Substitutions in an antibody Fv against a DUF5615 domain-containing protein

Target, a bacterial DUF5615 domain-containing protein or one domain of it: MRFLLDEDVHVKLIDWLKEAGHDAIRVPSGFKNGQVIGLARTESRVLITRDKDFSNRFMYPPEKSAGVVVLSIHPPQLDKLISALTLLLEKLPSEKDFSGKLIILQEQGYRLLS

Starting Fv (residues numbered sequentially along each chain, with H: for heavy, L: for light and no prefix for the target): VH: QVQLVQSGAEVKKPGSSVKVSCKASGGIIIKFKISWVRQAPGQGLEWMGWIRLYFGLTNYAQKFQGRVIITADESSNTAYMELNSLKSEDTAVYYCAKSYLEDNKKRKTSTFYGLDIWGQGTMVTVSS VL: DIVLTQTPLSLPVSLGDQASISCRSSQSLLASNGNNYLHWYLQKPGQSPKLLIYKASDRFSGVPDRFSGSGSGTDFTLKISRVEAEDLGVYFCSQSVFWESLTFGAGTKLELK

Predicted starting complex, target first:
């Protein structure tokens, strides 16, 4: 899969995604939310972010995107993030499963929001 | 280049424990994914588990879950495998090995594949 | 767990022969990224295993071009075009699908007739 990681995501998570066989890049430093979602759409990448503002479907409509994953794991311990992402990718293994979706990722599972 | 050097042969009694070391040189162990693989005399290869210290992750084969502990120490650049409650069927050569990391800058991937560097093996004999 | 079945378990040859070893997986090893997570090793007598082929068909550094791997999904083949004395030993296939367990086949002993 192809991912874009927001600046607020744990610094090691990109390395995990690459080691799991994914094409992953980080948002350039200093991008604002409009630029972040714009880059995700232009590059056809699933956005991973901790910023819950991306859950606002009127400000950031997910339907034209490759998908948006908002991390809701507190505290953001790396082992918890990796475990949650592993389960998510097992349940949603393809780009079609993410396309146009807003996903809230929690420690024990995920919520699909449309 | 990268080398993995293991501790020497051991003779153990049933019910005891063994801890085998695997010291890396030519690289730093935090960048590696280290697997432990054993081979009983005349038998095939059996994966026991791996450690990816960079993420603080371990994974154990179900057969060894509860008996094996895989650790690594960044300061000594050494990985360890401890096997508890030894039985005669645990008599084997124990290997450490690192996974081959392949970068693809065009596809933005950095992925582990096969085991490219192996330690020399450590014979553990369990007998009464 | 993914089960790897190698055939044959013993392969007697003469030097200069072609050799062909099969590995069949109980589950597809083809990932969504288009790569097959199937690898081949040679263990010579008294030595540690050595990586020969990774991703089903890619030769590892320093491996002679008489070794070739093929296949995708569940069926994989290792071929040796002209067997040399240094090629004798036990060949193992292995899978390493992402952050999961590793599995080995039972091995194929390549030995002189």

All structures and binding effects here are computational predictions, not experimental measurements.

1. If the starting Fv receives H:Phe55→Leu + H:Thr109→Val, it is predicted to bind the target much less strongly. In the baseline, H:Phe55 of CDR-H2 lies across a helical surface formed by target Lys12, Asp15, Trp16, Glu19, Leu78 and Ile82, while H:Thr109 of CDR-H3 rests against the target's loop residue His22. The mutant cannot be placed reliably, so its contacts are unknown. Leucine may cover the helical patch less well than a broad aromatic ring, and valine removes a hydroxyl, but the two effects cannot be separated. The starting design remains the baseline.

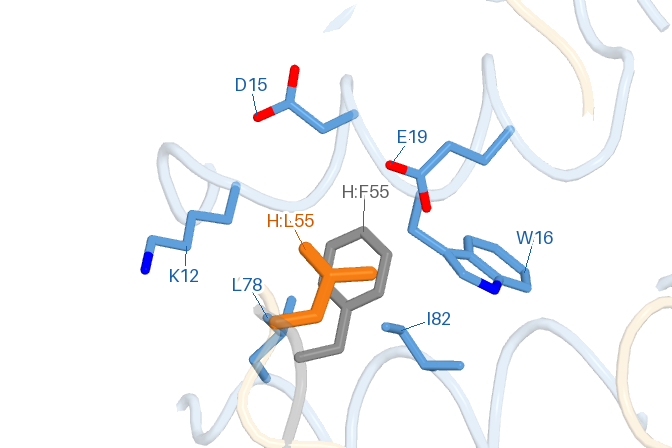
H:Phe55→Leu beside target Lys12, Asp15, Trp16, Glu19, Leu78 and Ile82, with the old side chain gray, the new one orange and target residues blue. Dashes in these pictures mark polar contacts in a single prediction; the text goes by what most predictions agree on, which may be fewer bonds.

2. On this prediction, H:Leu57→Tyr would make binding weaker. The CDR-H2 leucine makes a simple hydrophobic contact with target Ile82. Tyrosine keeps it and also reaches Asp79 and Ser83, while L:Glu100 comes to lie against Thr86. The wider footprint does not explain the loss, although the ring may be covering polar groups without offering them hydrogen bonds in return. H:Leu57 stays.

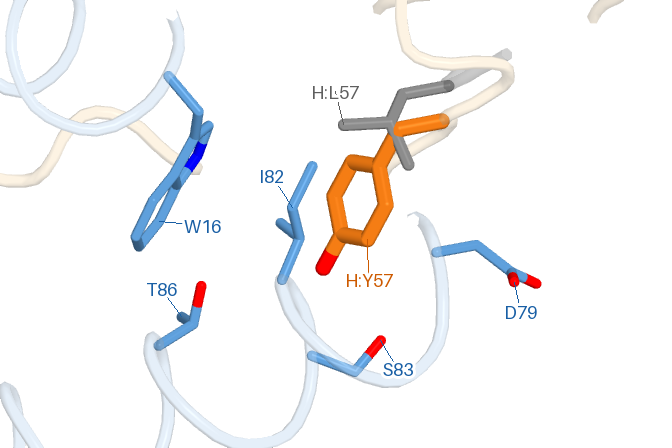
H:Leu57→Tyr with target Trp16, Asp79, Ile82, Ser83 and Thr86.

3. Once L:Phe98→Tyr is made, the Fv is expected to grip the target about as tightly as the baseline does. The phenylalanine, in CDR-L3, touches the small side chain of target Ala20, whereas tyrosine finds no consistent partner. Since that contact disappears at no evident cost, the ring probably contributes little. The substitution is not kept.

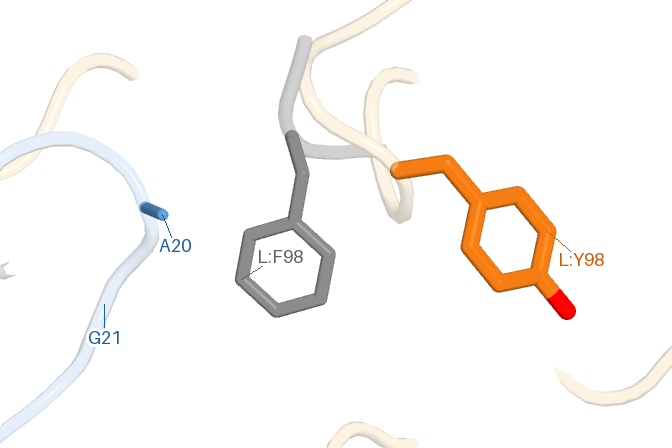
L:Phe98→Tyr with target Ala20 and Gly21.

4. With H:Arg107→Val + H:Lys108→Asn in CDR-H3, the Fv is predicted to bind more strongly. Position 107 only grazes target Asp23, as either arginine or valine. H:Lys108 lies against Asp23 and Ile25, in a target strand, but forms no salt bridge despite its charge. Asparagine preserves those contacts, hydrogen-bonds to Asp23 and pairs its backbone with that of Ala24. A short amide seems well suited to drawing the loop up to this strand. The contacts point to position 108, but neither substitution is tested alone, so the gain belongs to the pair. This mutant becomes the baseline.

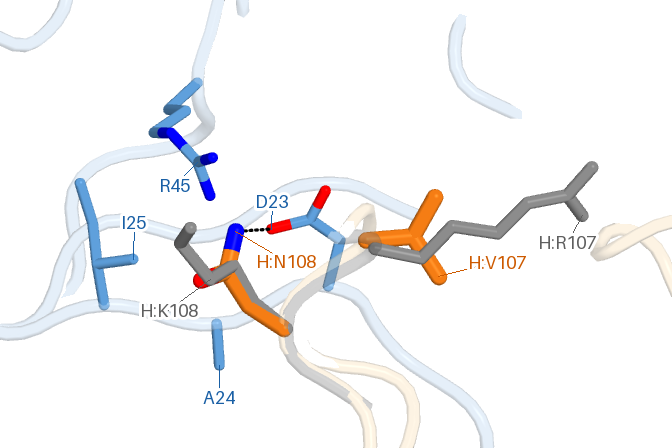
H:Arg107→Val + H:Lys108→Asn with target Asp23, Ala24, Ile25 and Arg45.

5. The calculation indicates that H:Ser110→Phe would weaken binding. This CDR-H3 serine touches target Lys18 and makes backbone-to-backbone hydrogen bonds with Lys18 and Glu19, near the end of a helix. Phenylalanine leans on both residues but keeps only the backbone bond to Lys18. H:Asn108 also rearranges: it gains hydrogen bonds to Lys18 and the Ala24 backbone, but loses its main-chain pairing with Ala24 and its packing against Asp23 and Ile25. The bulky ring probably disturbs how the whole loop sits. H:Ser110 is retained.

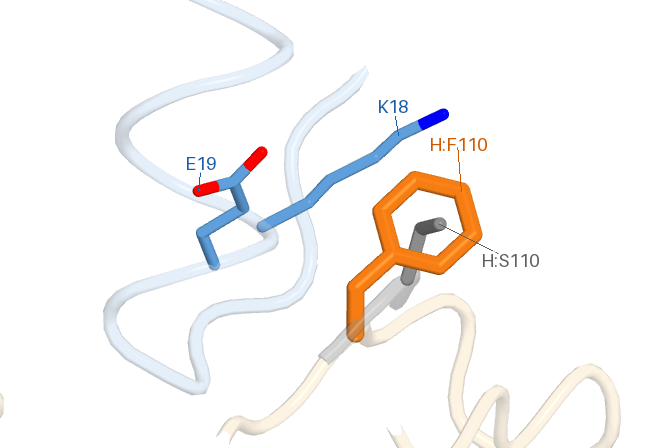
H:Ser110→Phe with target Lys18 and Glu19.

6. When L:Phe98→Tyr is made on the current baseline, the modelled grip is again about the same. As in mutant 3, phenylalanine touches target Ala20 and tyrosine holds no lasting contact. The altered CDR-H3 has evidently not made the added hydroxyl useful, and the baseline is unchanged.

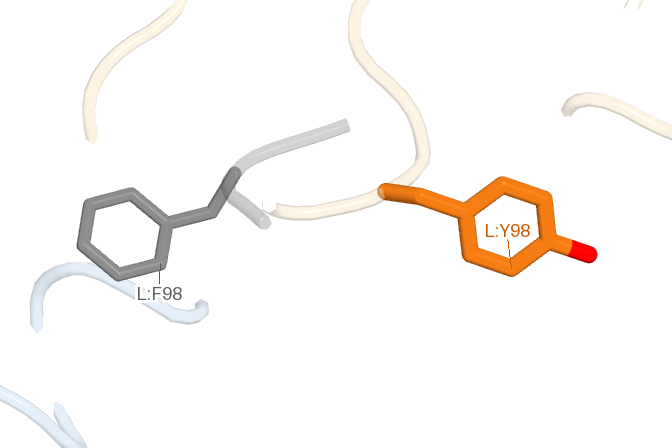
L:Phe98→Tyr with the old binder laid onto the new pose, where no target residue is near enough to be drawn.

7. If H:Val107→Gly + H:Thr111→Phe are introduced, the Fv is expected to bind far less strongly. In the baseline, H:Val107 is only marginally in contact with target Asp23, while H:Thr111 hydrogen-bonds to the Lys18 backbone and sits against Gly21. No dependable structure of the complex emerges for the mutant. Phenylalanine has no hydroxyl and needs much more room, and glycine could loosen CDR-H3, so either or both may be responsible. Neither is carried forward.

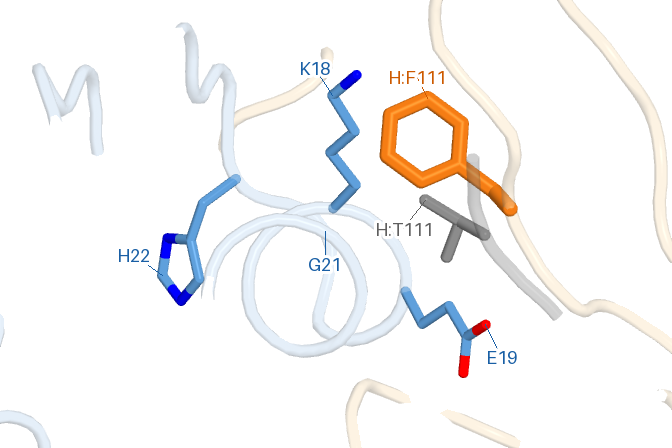
H:Thr111→Phe with target Lys18, Glu19, Gly21 and His22.

8. As modelled, H:Thr111→Arg would make binding weaker. Arginine still meets target Gly21, but the hydrogen bond to the Lys18 backbone is gone. Further along the loop, H:Asn108 loses its hydrogen bond and packing with Asp23 and its backbone pairing with Ala24. A small hydroxyl-bearing residue at 111 appears to hold CDR-H3 close to the helix end and so support the strand contacts, a reading also compatible with mutant 7. H:Thr111 stays.

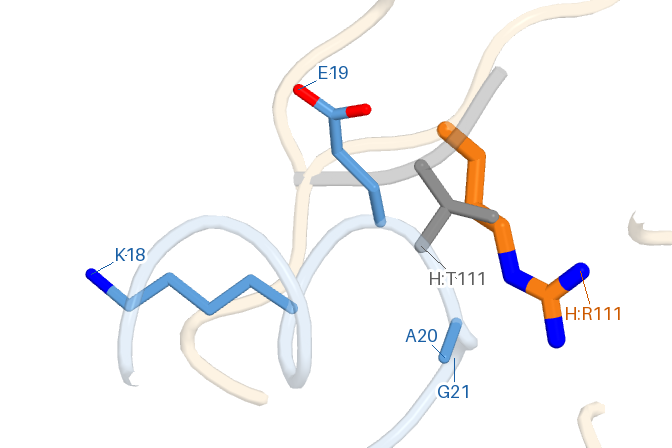
H:Thr111→Arg with target Lys18, Glu19, Ala20 and Gly21.

9. Once L:Phe98→Pro is made, the Fv is predicted to grip the target more tightly than the baseline does. Proline keeps the contact with target Ala20, and its neighbor L:Trp99, already lying against Trp16, Glu19 and Ala20, gains a hydrogen bond to the Trp16 backbone. Proline restricts the main chain and may set CDR-L3 in a shape that presents the tryptophan better. Together with the neutral tyrosine mutants, this suggests that loop shape matters more here than an aromatic ring. L:Pro98 joins the baseline.

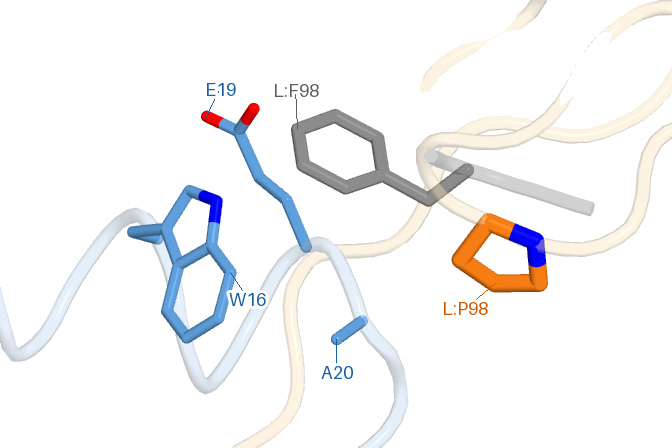
L:Phe98→Pro with target Trp16, Glu19 and Ala20.

10. If the Fv takes H:Asn108→Ile, its computed binding is much weaker. Asparagine hydrogen-bonds to target Asp23, pairs with the Ala24 backbone and lies against Asp23 and Ile25. Isoleucine does none of this and merely brushes Lys18 and His22. H:Ser110 also loses its packing and backbone bond with Lys18. A branched, nonpolar side chain cannot replace the amide's hydrogen bond, and it seems to unseat the adjoining loop as well. H:Asn108 is retained.

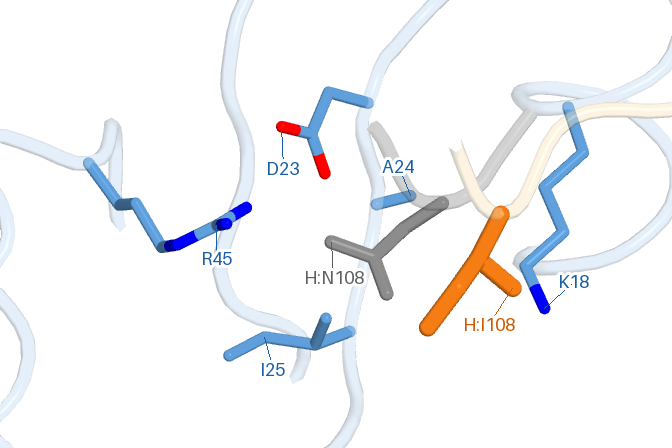
H:Asn108→Ile with target Lys18, Asp23, Ala24, Ile25 and Arg45.

11. On this prediction, H:Tyr54→Arg would make binding far weaker. The CDR-H2 tyrosine lies along target Lys12 and Asp15, hydrogen-bonding to Asp15 and, through the backbone, to Lys12. Arginine could in principle pair with Asp15, but the mutant has no trustworthy binding pose in which to check this. Loss of the flat ring and a positive charge placed near Lys12 are both plausible causes. The baseline keeps H:Tyr54.

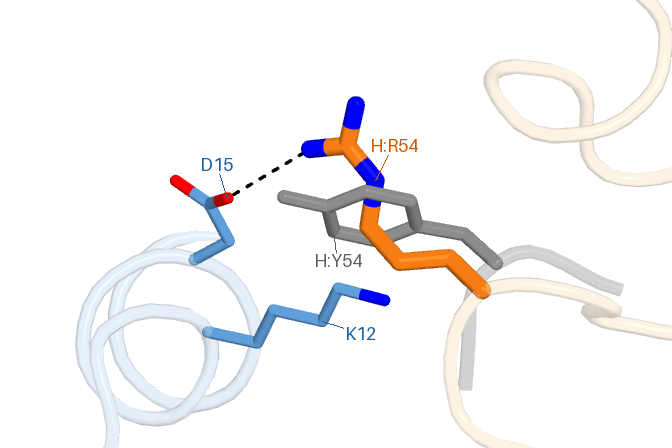
H:Tyr54→Arg with target Lys12 and Asp15.

12. With H:Phe112→His in place, the Fv is expected to hold the target more tightly than the baseline does. The CDR-H3 phenylalanine rests against target Glu19 but has nothing to offer its carboxylate. Histidine maintains the contact with a smaller ring and adds a hydrogen bond to Glu19. The likely benefit is that an acidic group enclosed by the interface gains a polar partner with no sacrifice of packing. This mutant is the new baseline.

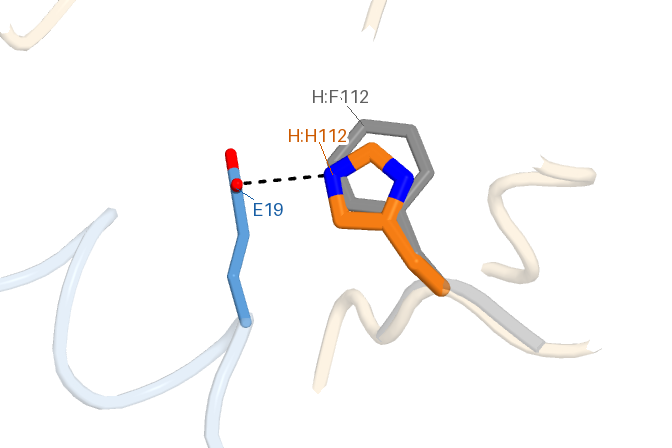
H:Phe112→His with target Glu19.

13. If H:Arg52→His is applied, the Fv is predicted to bind much less strongly. The CDR-H2 arginine forms a salt bridge with target Glu19, which histidine reduces to a hydrogen bond. H:Leu101 comes into contact with Glu19, and H:Thr111 loses its own contact there. Histidine is shorter than arginine and mostly neutral, so it probably leaves the carboxylate's charge poorly balanced. The same residue that improves on phenylalanine at 112 is thus a poor replacement for a full positive charge at 52. H:Arg52 stays.

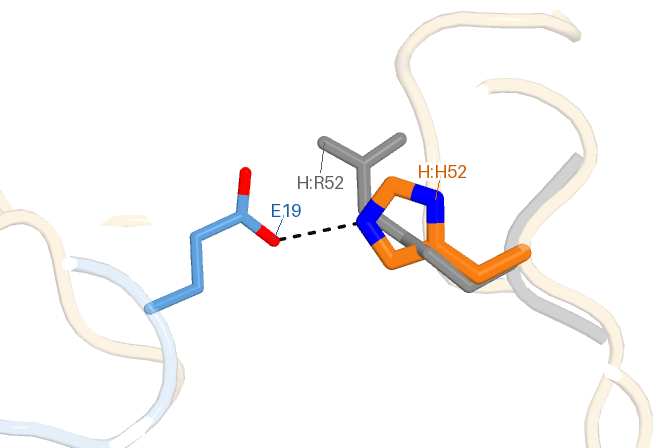
H:Arg52→His with target Glu19.

14. The model indicates that H:Asn108→Gly would weaken binding. Glycine gives up all of the asparagine's contacts with target Asp23, Ala24 and Ile25, and only skims Lys18. H:Thr111 also loses its hydrogen bond to the Lys18 backbone and its packing against Glu19 and Gly21. As in mutant 8, positions 108 and 111 seem to depend on each other, with a change at one releasing the other. The substitution is dropped.

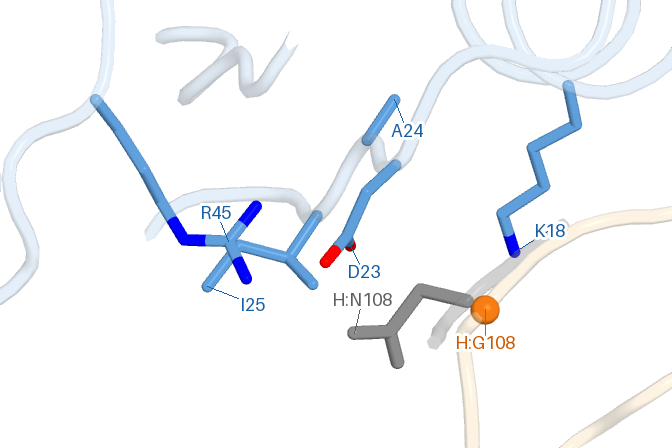
H:Asn108→Gly with target Lys18, Asp23, Ala24, Ile25 and Arg45.

15. Once H:Asn108→Gly + H:Thr109→Ile are made, the predicted grip is looser than the baseline's. This time glycine reaches the target strand, with backbone hydrogen bonds to Asp23 and Ala24, though it lacks the asparagine's side-chain packing. Isoleucine touches Gly21 and Asp23, where threonine touches Gly21 and His22. H:Ser110 and H:Thr111 both lose their hydrogen bonds to the Lys18 backbone. L:Glu100 is no longer close to the like charge of Glu90, but any relief is insufficient. Isoleucine does not bring the glycine mutant back to baseline, perhaps because the loop meets the strand at the expense of the helix end. Neither substitution is kept.

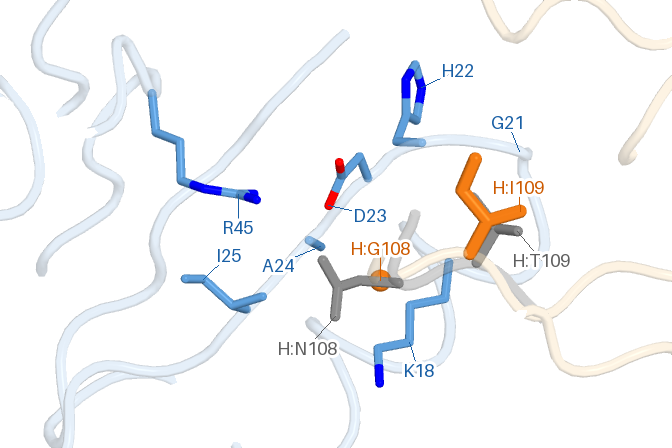
H:Asn108→Gly + H:Thr109→Ile with target Lys18, Gly21, His22, Asp23, Ala24, Ile25 and Arg45.

16. If the Fv carries H:Asn108→Tyr, it is expected to bind far less strongly. The mutant's placement is too uncertain to show what replaces the asparagine's contacts with target Asp23, Ala24 and Ile25. Tyrosine can donate a hydrogen bond, but from the far end of a large ring that may not fit where the backbones meet. Taken with isoleucine and glycine, this suggests that the position needs both compactness and a polar group. The baseline is unchanged.

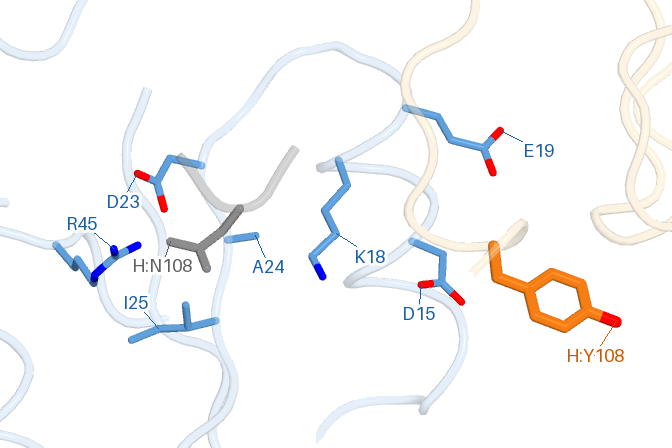
H:Asn108→Tyr, laid onto the earlier design's pose, with target Asp15, Lys18, Glu19, Asp23, Ala24, Ile25 and Arg45.

17. On this prediction, H:Tyr54→Glu would make binding much weaker. Glutamate stays against target Lys12 and forms a salt bridge with it, but loses the backbone bond to Lys12 and all contact with Asp15. H:Phe55 leaves Lys12, H:Ser110 loses its backbone bond with Glu19, and H:Thr111 loses its bond to the Lys18 backbone, while H:Leu101 gains contact with Glu19. Because Lys12 and Asp15 carry opposite charges, either glutamate or arginine may attract one while repelling the other, whereas neutral tyrosine can lie against both. H:Tyr54 is retained.

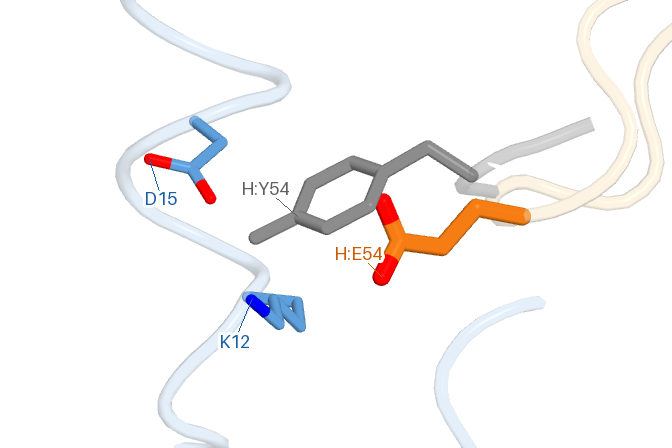
H:Tyr54→Glu with target Lys12 and Asp15.

The best design is mutant 12, which combines H:Arg107→Val + H:Lys108→Asn + H:Phe112→His + L:Phe98→Pro. It is predicted to bind far more strongly than the starting Fv, with a confidently modelled interface.

Final Fv: VH: QVQLVQSGAEVKKPGSSVKVSCKASGGIIIKFKISWVRQAPGQGLEWMGWIRLYFGLTNYAQKFQGRVIITADESSNTAYMELNSLKSEDTAVYYCAKSYLEDNKKVNTSTHYGLDIWGQGTMVTVSS VL: DIVLTQTPLSLPVSLGDQASISCRSSQSLLASNGNNYLHWYLQKPGQSPKLLIYKASDRFSGVPDRFSGSGSGTDFTLKISRVEAEDLGVYFCSQSVPWESLTFGAGTKLELK

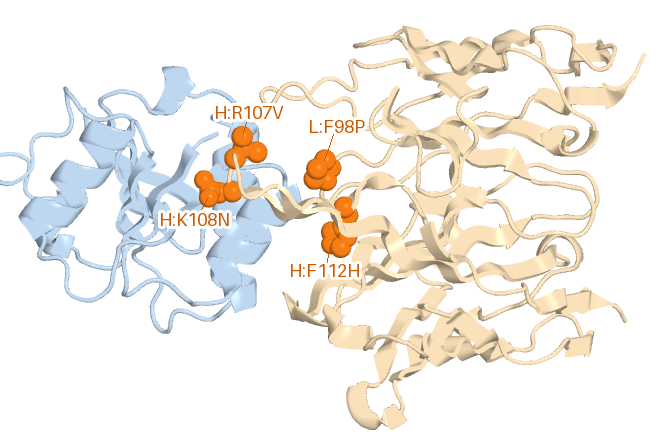
The whole final complex, with the target pale blue, the Fv pale orange and the side chains that differ from the start shown as orange spheres.

The predictions favor a binder that covers the target helix from Lys12 to Ala20 and follows the adjoining loop to the strand at Asp23 to Ile25. Glu19 is central, and is best served by a salt bridge from H:Arg52 together with a hydrogen-bonding ring at H:His112. Lys12 and Asp15 suit the neutral, polar aromatic H:Tyr54. Beside it, H:Phe55 covers the patch around Trp16 and Ile82, although its contribution is never isolated, and the modest hydrophobic H:Leu57 is preferred to tyrosine against Ile82.

In CDR-H3, the models favor small polar residues that let the backbones approach: H:Asn108 at the strand, and H:Ser110 and H:Thr111 at the helix end. In CDR-L3, they favor L:Pro98 next to L:Trp99, which lies against the helix and bonds to the Trp16 backbone. They disfavor either charge at H:54, loss of the positive charge at H:52, bulky side chains at H:108, H:110 or H:111, and glycine at H:108. An added contact, even a salt bridge, is not expected to help if it costs the backbone hydrogen bonds that seat these loops.